# Mutations in a nanobody against the NlpC/P60 domain of a Haemophilus influenzae protein

A loop glutamate marks the binding site, offering a partner both an acidic side chain and an exposed stretch of backbone. It belongs to the target, the NlpC/P60 domain of the probable endopeptidase NlpC homolog from Haemophilus influenzae. The binder is a 122-residue nanobody. All structures and effects on binding described here are computed, not measured.

Target: LMGDKALASVYNEWVGTRYRMGGTTKRGIDCSAFMQTTFSEVFGIELPRSTAEQRHLGRKINKSELKKGDLVFFRKNNHVGVYIGNNQFMHASTGQGVTISSLDEKYWARTYTQSRRIM

Starting nanobody: AVQLQASGGGFVQPGGSLRLSCAASGFTSSIFNVGWFRQAPGKEREFVSYIILRSGNTYYEDSVKGRFTISRDNSKNTVYLQMNSLRAEDTATYYCAAYLRRRYGEPPKEYWGQGTQVTVSS

Folding the sequences together gives this model.
């Protein structure tokens, strides 16, 4: 509840920002840095920098129990996004930059690894 | 010492207005957001509104949307709740709370003010 408009605000500010491994800015950002930006702006929480650190945070959440703000991981825990409801997640995609994708889309469904709730 | 001071409550007729203030003092860390909550006798405390101080984004419980406006004064460490079109069901003790920024793994830091009474009655 308390993050809905803030998640949308982050998306509107960052959509289309290009992916850049190691990037942390509007000139290019990677998936875990985008999670850092999102959680800082939406929840006031500073996440660790890397996907390798982020994949261990909080507790595992079943895919059917996802709520807005849960972290979702793909490609054997090497890619991360944040669930925003309606089976969608926001992330910095390597091919699309910052975008919204669907958990129902074949690629993301096939590569899904786990979800984590850190709040 | 960290303190929040909620003020501005009072007695008002239905349809009237009040402005609540939440003044913060003694903080040593960045405040992430400030929220208003209310509690009527015999009921659970309920969320009313909050504002994220860095972005200015605001959020409201459905029953107060369009009637209440939360805002901040950049220079005074003060957050306001403008309450218009007040109804009997708005009668409650109103509390403000501040939530601080934190690193993951740190316990949440929240501070609550003393309440201020709002009474809406003919």
């Amino acid at each position: 509840l308390m993050g809905d408009k803030a998640l949308a605000s982050v998306y509107n500010e960052w959509v289309g920002t290009r992916y850049r491994m190691g990037g942390t800015t509007k000139r290019g950002i990677d998936c875990s840095a985008f999670m850092q930006t999102t959680f800082s702006e939406v929840f006031g929480i500073e996440l660790p920098r890397s996907t390798a650190e982020q994949r261990h945070l909080g507790r595992k959440i079943n895919k059917s129990e996802l709520k807005k703000g849960d972290l979702v991981f793909f490609r054997k825990n090497n890619h991360v996004g944040v669930y925003i409801g309606n089976n969608q997640f926001m992330h910095a995609s390597t091919g699309q930059g910052v975008t919204i994708s669907s958990l129902d889309e074949k690629y993301w469904a096939r590569t899904y690894t786990q979800s984590r709730r850190i709040m | 010492a960290v303190q929040l001071q909620a003020s501005g409550g009072g007695f008002v007729q239905p349809g009237g207005s009040l402005r609540l203030s939440c003044a913060a003092s003694g903080f040593t860390s960045s405040i992430f957001n400030v929220g208003w909550f209310r509690q009527a006798p015999g009921k659970e405390r309920e969320f009313v509104s909050y504002i994220i101080l860095r972005s200015g984004n605001t959020y409201y419980e459905d029953s107060v949307k369009g009637r209440f406006t939360i805002s901040r004064d950049n220079s005074k460490n003060t957050v306001y709740l403008q309450m218009n079109s007040l109804r009997a069901e708005d009668t409650a003790t109103y509390y403000c709370a501040a939530y601080l920024r934190r690193r993951y793994g740190e316990p949440p830091k929240e501070y609550w003010g003393q309440g201020t009474q709002v009474t809406v009655s003919s």

Numbering is sequential along each chain. In the starting model, CDR3 residues R102 and Y104 pair their backbones with that of the glutamate, target E46, while binder R101 hydrogen-bonds to target S40. CDR1 residue F32 rests on target residues 41–44, and binder F47, Y50 and Y59 meet the target's N-terminal segment. Each mutant is compared with its parent, the best design so far.

Mutant 1. Introduced into this binder, N33Y is predicted to be neutral for binding. The CDR1 asparagine has no steady contact, whereas the tyrosine reaches target M2. Framework residue F47 loses its contact with that methionine, so one nonpolar contact may simply replace another. The starting design remains the parent.

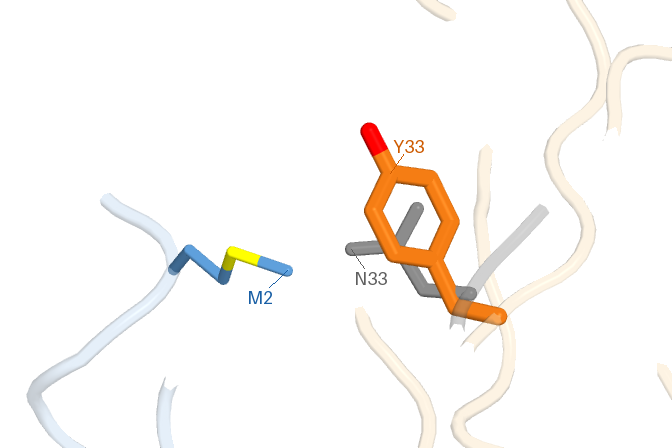
N33Y beside target M2, with the old side chain in gray, the new one in orange and target residues in blue. Dashes in these pictures mark polar contacts in a single prediction; a bond that most other predictions lack is treated as absent in the text.

Mutant 2. Y59F/R102W/Y104S appears to impair modelled binding severely. In the parent, CDR2 residue Y59 lies against target K5 and A6, while binder R102 and Y104 pair with the loop backbone and cover target I45, L57 and I118. The mutant cannot be placed reliably and is discarded. Serine would leave much of that nonpolar surface uncovered, but the three effects cannot be separated.

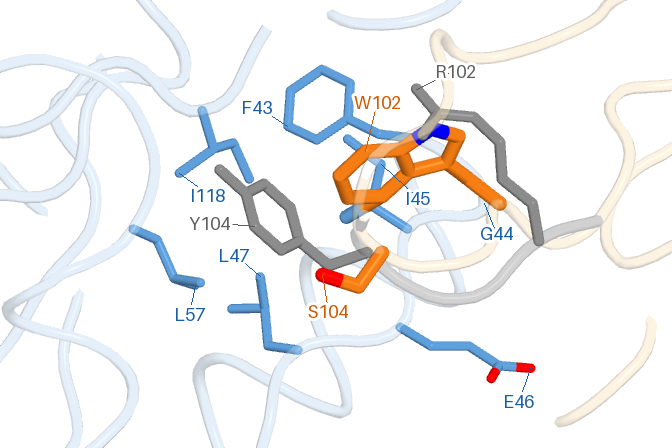
R102W/Y104S with target residues 43–47, L57 and I118.

Mutant 3. According to the prediction, the R101D variant binds the target worse than the parent. Arginine hydrogen-bonds to both the backbone and side chain of target S40, whereas aspartate only grazes target G44. Binder R54 takes over the bonds to S40, but binder Y59 and Y104 each lose a hydrogen bond. Aspartate is probably too short, and its charge ill suited to the neighborhood of target E46. R101 stays.

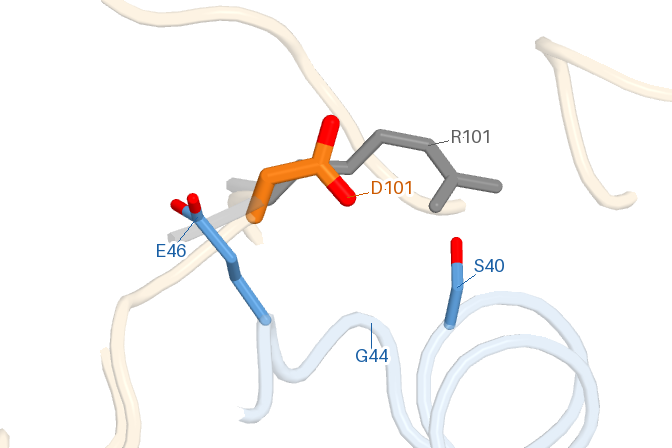
R101D with target S40, G44 and E46.

Mutant 4. What Y99R is expected to do to binding is strengthen it. Neither residue at this CDR3 position touches the target steadily, so direct contacts do not explain the gain. An added positive charge may complement a site containing target E41 and E46. Y99R becomes the parent.

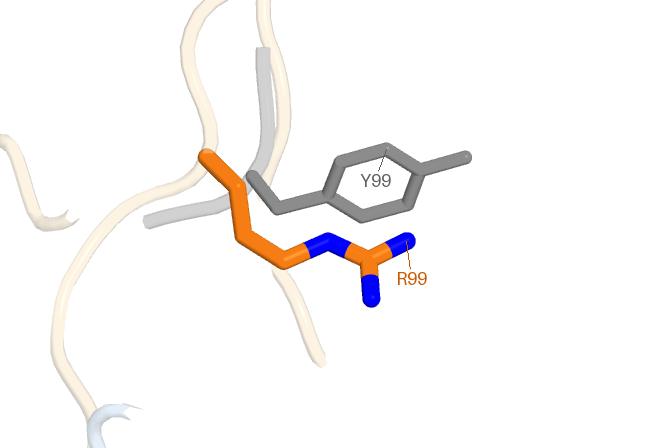
Y99R, with no target residue close enough to be drawn.

Mutant 5. Against the parent, N57Q is predicted to leave binding essentially unchanged. Both amides hydrogen-bond from CDR2 to target S9, and the longer glutamine also leans against it. Binder T58 gains a backbone hydrogen bond to target K5, but binder Y59 leaves target K5 and A6 for L1. These exchanges plausibly cancel, and the mutation is not retained.

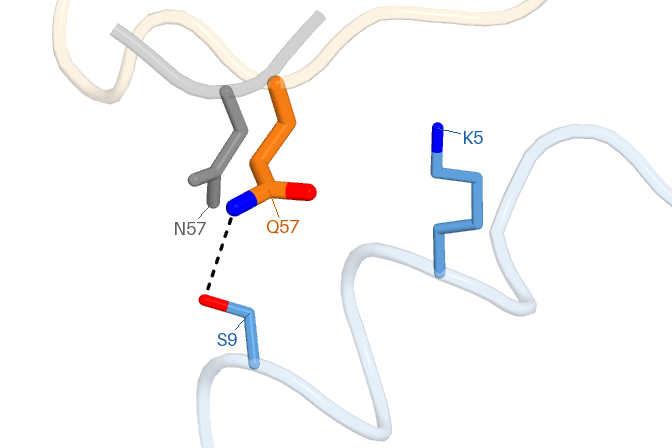
N57Q with target K5 and S9.

Mutant 6. The N33G variant is predicted to bind about as strongly as the parent. Position 33 makes no lasting contact with or without its side chain. Elsewhere, binder N57 and T58 engage target K5, while binder R101 loses its hydrogen bonds to target S40. The asparagine seems dispensable, but the parent is kept.

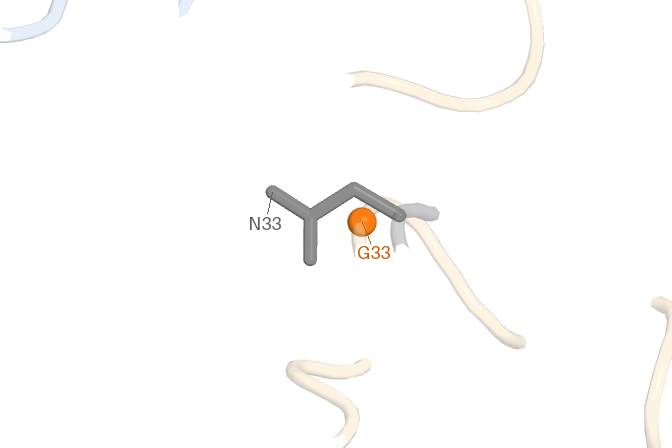
N33G, with no target residue within drawing range.

Mutant 7. Introduced into this binder, V34I is a computed improvement for binding. This CDR1 residue has no steady target contact before or after gaining a carbon. However, binder F37 now meets target M2, binder I52 meets target E41, and binder R54 forms a salt bridge with target E46, while hydrogen bonds to target S9 and A6 disappear. The larger side chain may act indirectly by adjusting the nanobody's internal packing. The parent is now V34I/Y99R.

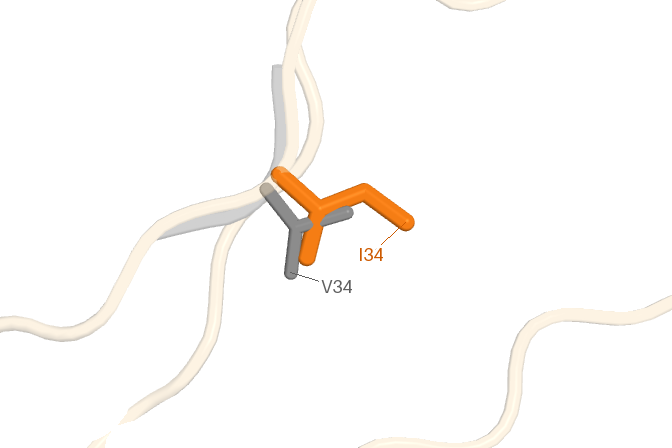
V34I, with no target residue near enough to show.

Mutant 8. T28I appears to impair binding in the model. Neither the polar threonine nor the nonpolar isoleucine engages the target from this CDR1 position. Binder F37 and F47 come away from target M2, and binder F32 from target E41, although binder R54 gains a salt bridge to E41. Any cause is probably indirect, and the mutation is dropped.

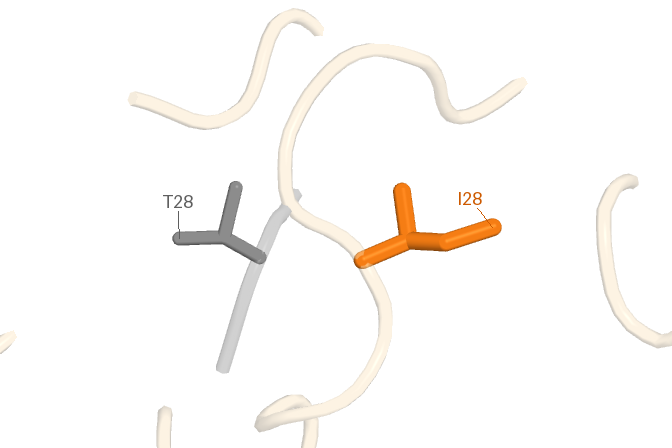
T28I, with the old binder laid onto the new pose and no target residue close enough to be drawn.

Mutant 9. According to the prediction, the Y104R variant binds the target far worse than the parent. The tyrosine pairs its backbone with target E46 and lies against target P48 and L57, but with arginine no dependable pose emerges. This single mutation suggests that a flexible, charged chain cannot replace a ring on the nonpolar patch, despite the acidic residues nearby. Y104 stays.

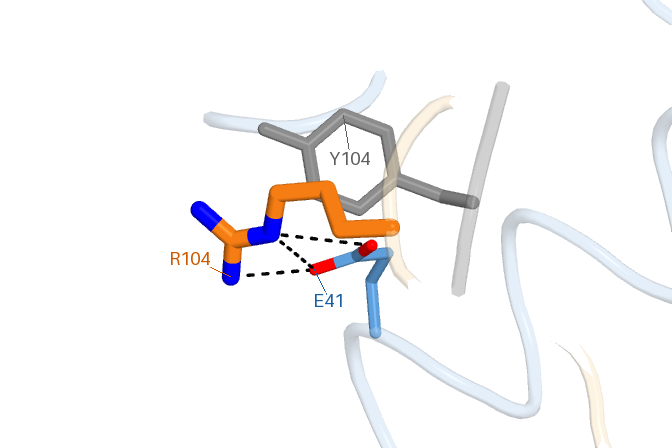
Y104R with target E41, the old binder laid onto the new pose.

Mutant 10. What T28I/N33G/N57T does to predicted binding is leave it much as it is. Binder positions 28 and 33 stay out of steady contact. Position 57 gives up its hydrogen bond, made to target E41 in this parent, and brushes target K5 and A6. Binder T58 and Y59 gain hydrogen bonds there, while binder F37 and Y50 release target M2. Since T28I alone is unfavorable, its companions may offset it. The parent stands.

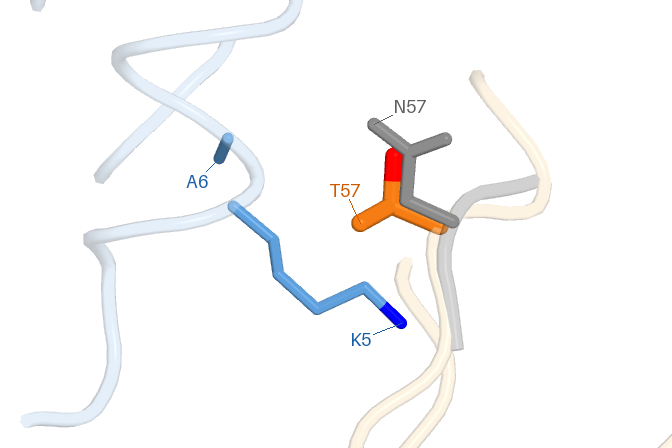
N57T with target K5 and A6, the old binder laid onto the new pose.

Mutant 11. Against the parent, S29F/N33G/R54N is predicted to make a poorer binder. Neither CDR1 position holds the target. In CDR2, the salt bridge from R54 to target E46 gives way to a glancing contact with target E41, and binder F37, F47 and Y50 lose interactions with target M2. Removing a positive charge beside two glutamates is a plausible cause, though R54N is not tested alone. The mutant is set aside.

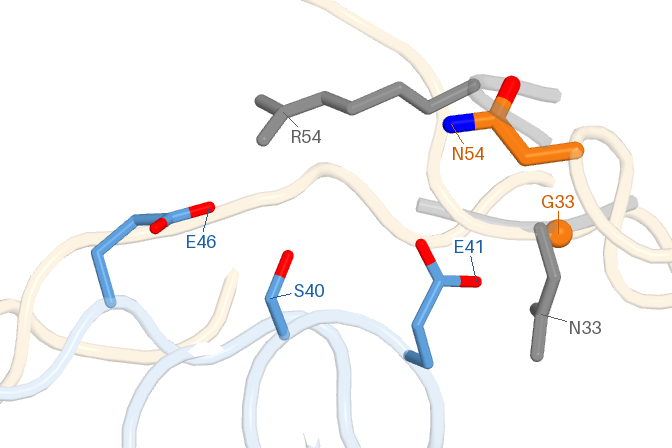
R54N/N33G with target S40, E41 and E46.

Mutant 12. The Y104W variant is expected to bind about as strongly as the parent. Tryptophan loses the backbone pairing with target E46 but spreads over target E46, L47, P48, L57 and I118, and binder G105 gains a backbone hydrogen bond with I118. The contrast with arginine suggests that this patch accepts a broad aromatic surface. With no net gain, tyrosine is retained.

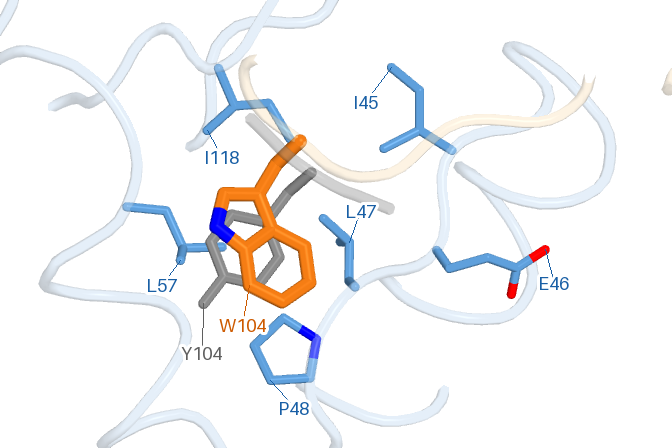
Y104W with target residues 45–48, L57 and I118.

Mutant 13. Introduced into this binder, F32L/Y50W/L100D is a large predicted setback for binding. Binder F32 covers target residues 41–44 at the end of a helix, whereas leucine reaches only G44. Binder W50 touches target M2, K5 and A6 but lacks the tyrosine's hydrogen bond to the M2 backbone. Binder D100 loses the leucine's faint contact with target G44, and the whole pose shifts. Reduced aromatic cover, added bulk and negative charge could each contribute. None of the mutations is kept.

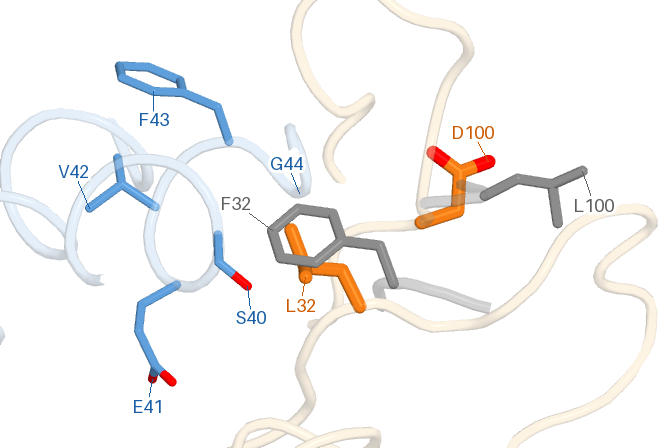
F32L/L100D with target residues 40–44.

Mutant 14. Y59W/R99L/Y104M appears to impair computed binding greatly. In the parent, binder Y59 sits against target K5, A6 and S9 and hydrogen-bonds to target E41. Binder R99 just reaches target M2, and binder Y104 covers target P48 and L57. The mutant has no trustworthy placement and is discarded. Losing both the favorable arginine at 99 and the ring at 104 may account for this, but the tryptophan could also matter.

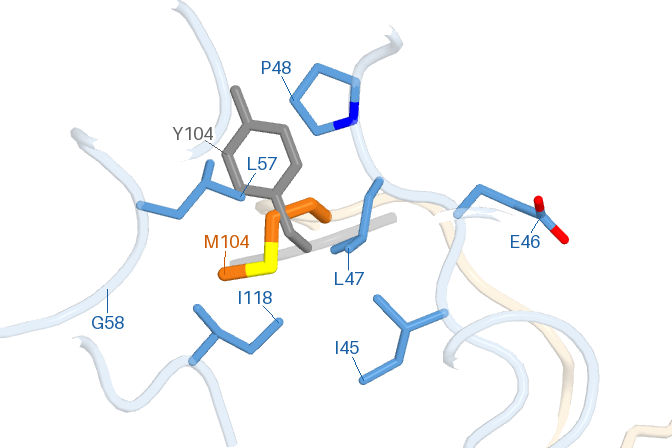
Y104M with target residues 45–48, L57, G58 and I118.

Mutant 15. According to the prediction, the R101N variant binds the target worse than the parent. Arginine here hydrogen-bonds to target S40 and forms a salt bridge with target E46, whereas asparagine only skims target G44. Binder R103 gains a salt bridge to E46 as binder R54 loses one. Both asparagine and aspartate fall short, which points to the loss of arginine's reach or positive charge and not to repulsion alone. R101 is again retained.

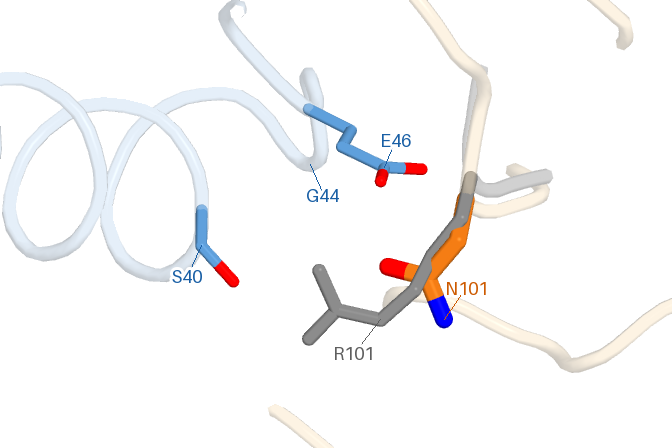
R101N with target S40, G44 and E46.

Mutant 16. What N33G/Y50F/N57T does to modelled binding is strengthen it. Binder position 33 remains out of steady contact, and F50, lacking the tyrosine hydroxyl, no longer holds target M2. Binder position 57 trades its hydrogen bond to target E41 for packing against target K5 and A6. The pose shifts, binder T58 and Y59 gain hydrogen bonds to target K5 and A6, and binder R54 moves its salt bridge from target E46 to E41. A closer fit of CDR2 on the N-terminal helix may outweigh the lost M2 contacts, though no single mutation can be credited. All three are carried forward.

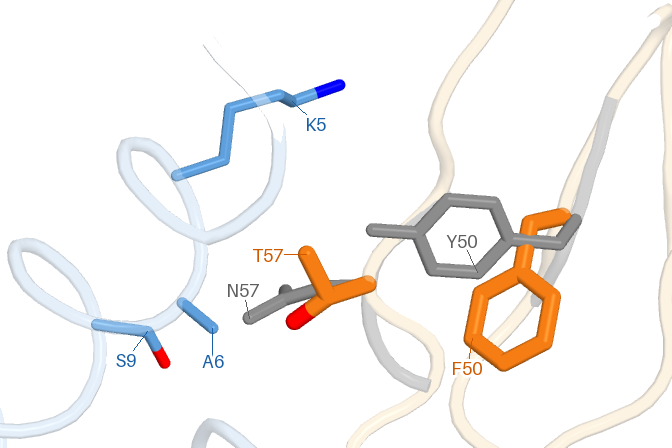
N57T/Y50F with target K5, A6 and S9, the old binder laid onto the new pose.

The best design is N33G/V34I/Y50F/N57T/Y99R. It is predicted to bind far better than the starting nanobody, and its interface is modelled with confidence.

Final nanobody: AVQLQASGGGFVQPGGSLRLSCAASGFTSSIFGIGWFRQAPGKEREFVSFIILRSGTTYYEDSVKGRFTISRDNSKNTVYLQMNSLRAEDTATYYCAARLRRRYGEPPKEYWGQGTQVTVSS

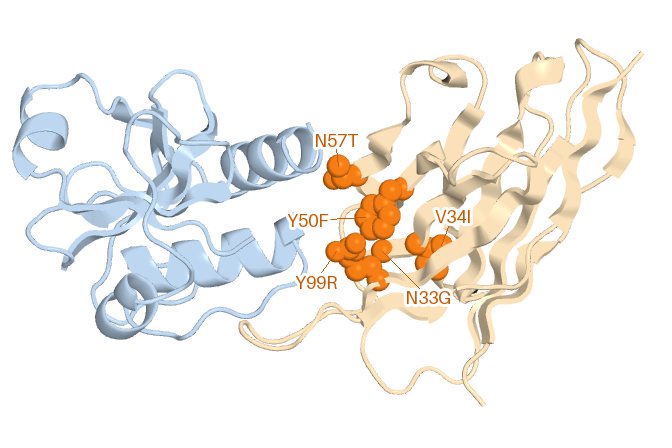
The final complex, with the target in pale blue, the binder in pale orange and side chains that differ from the start as orange spheres.

The predictions favor a binder whose CDR3 runs along the target loop, with R102 and Y104 pairing their backbones with target G44 and E46. Binder position 104 calls for an aromatic ring, tyrosine or tryptophan, over the patch around target L57. Position 101 does best with arginine, which reaches target S40. Phenylalanine at binder position 32 and arginine at 54 also seem suited to the helix end and its nearby glutamates, although that evidence comes from combined mutations.

In the best model, binder T57, T58 and Y59 hold target K5 and A6, and contact with target M2 is dispensable. Binder I34 and R99 help without steady contacts of their own. The predictions disfavor arginine at 104, short polar residues at 101 and T28I alone, and every mutant lacking a ring at 104 fares far worse than its parent.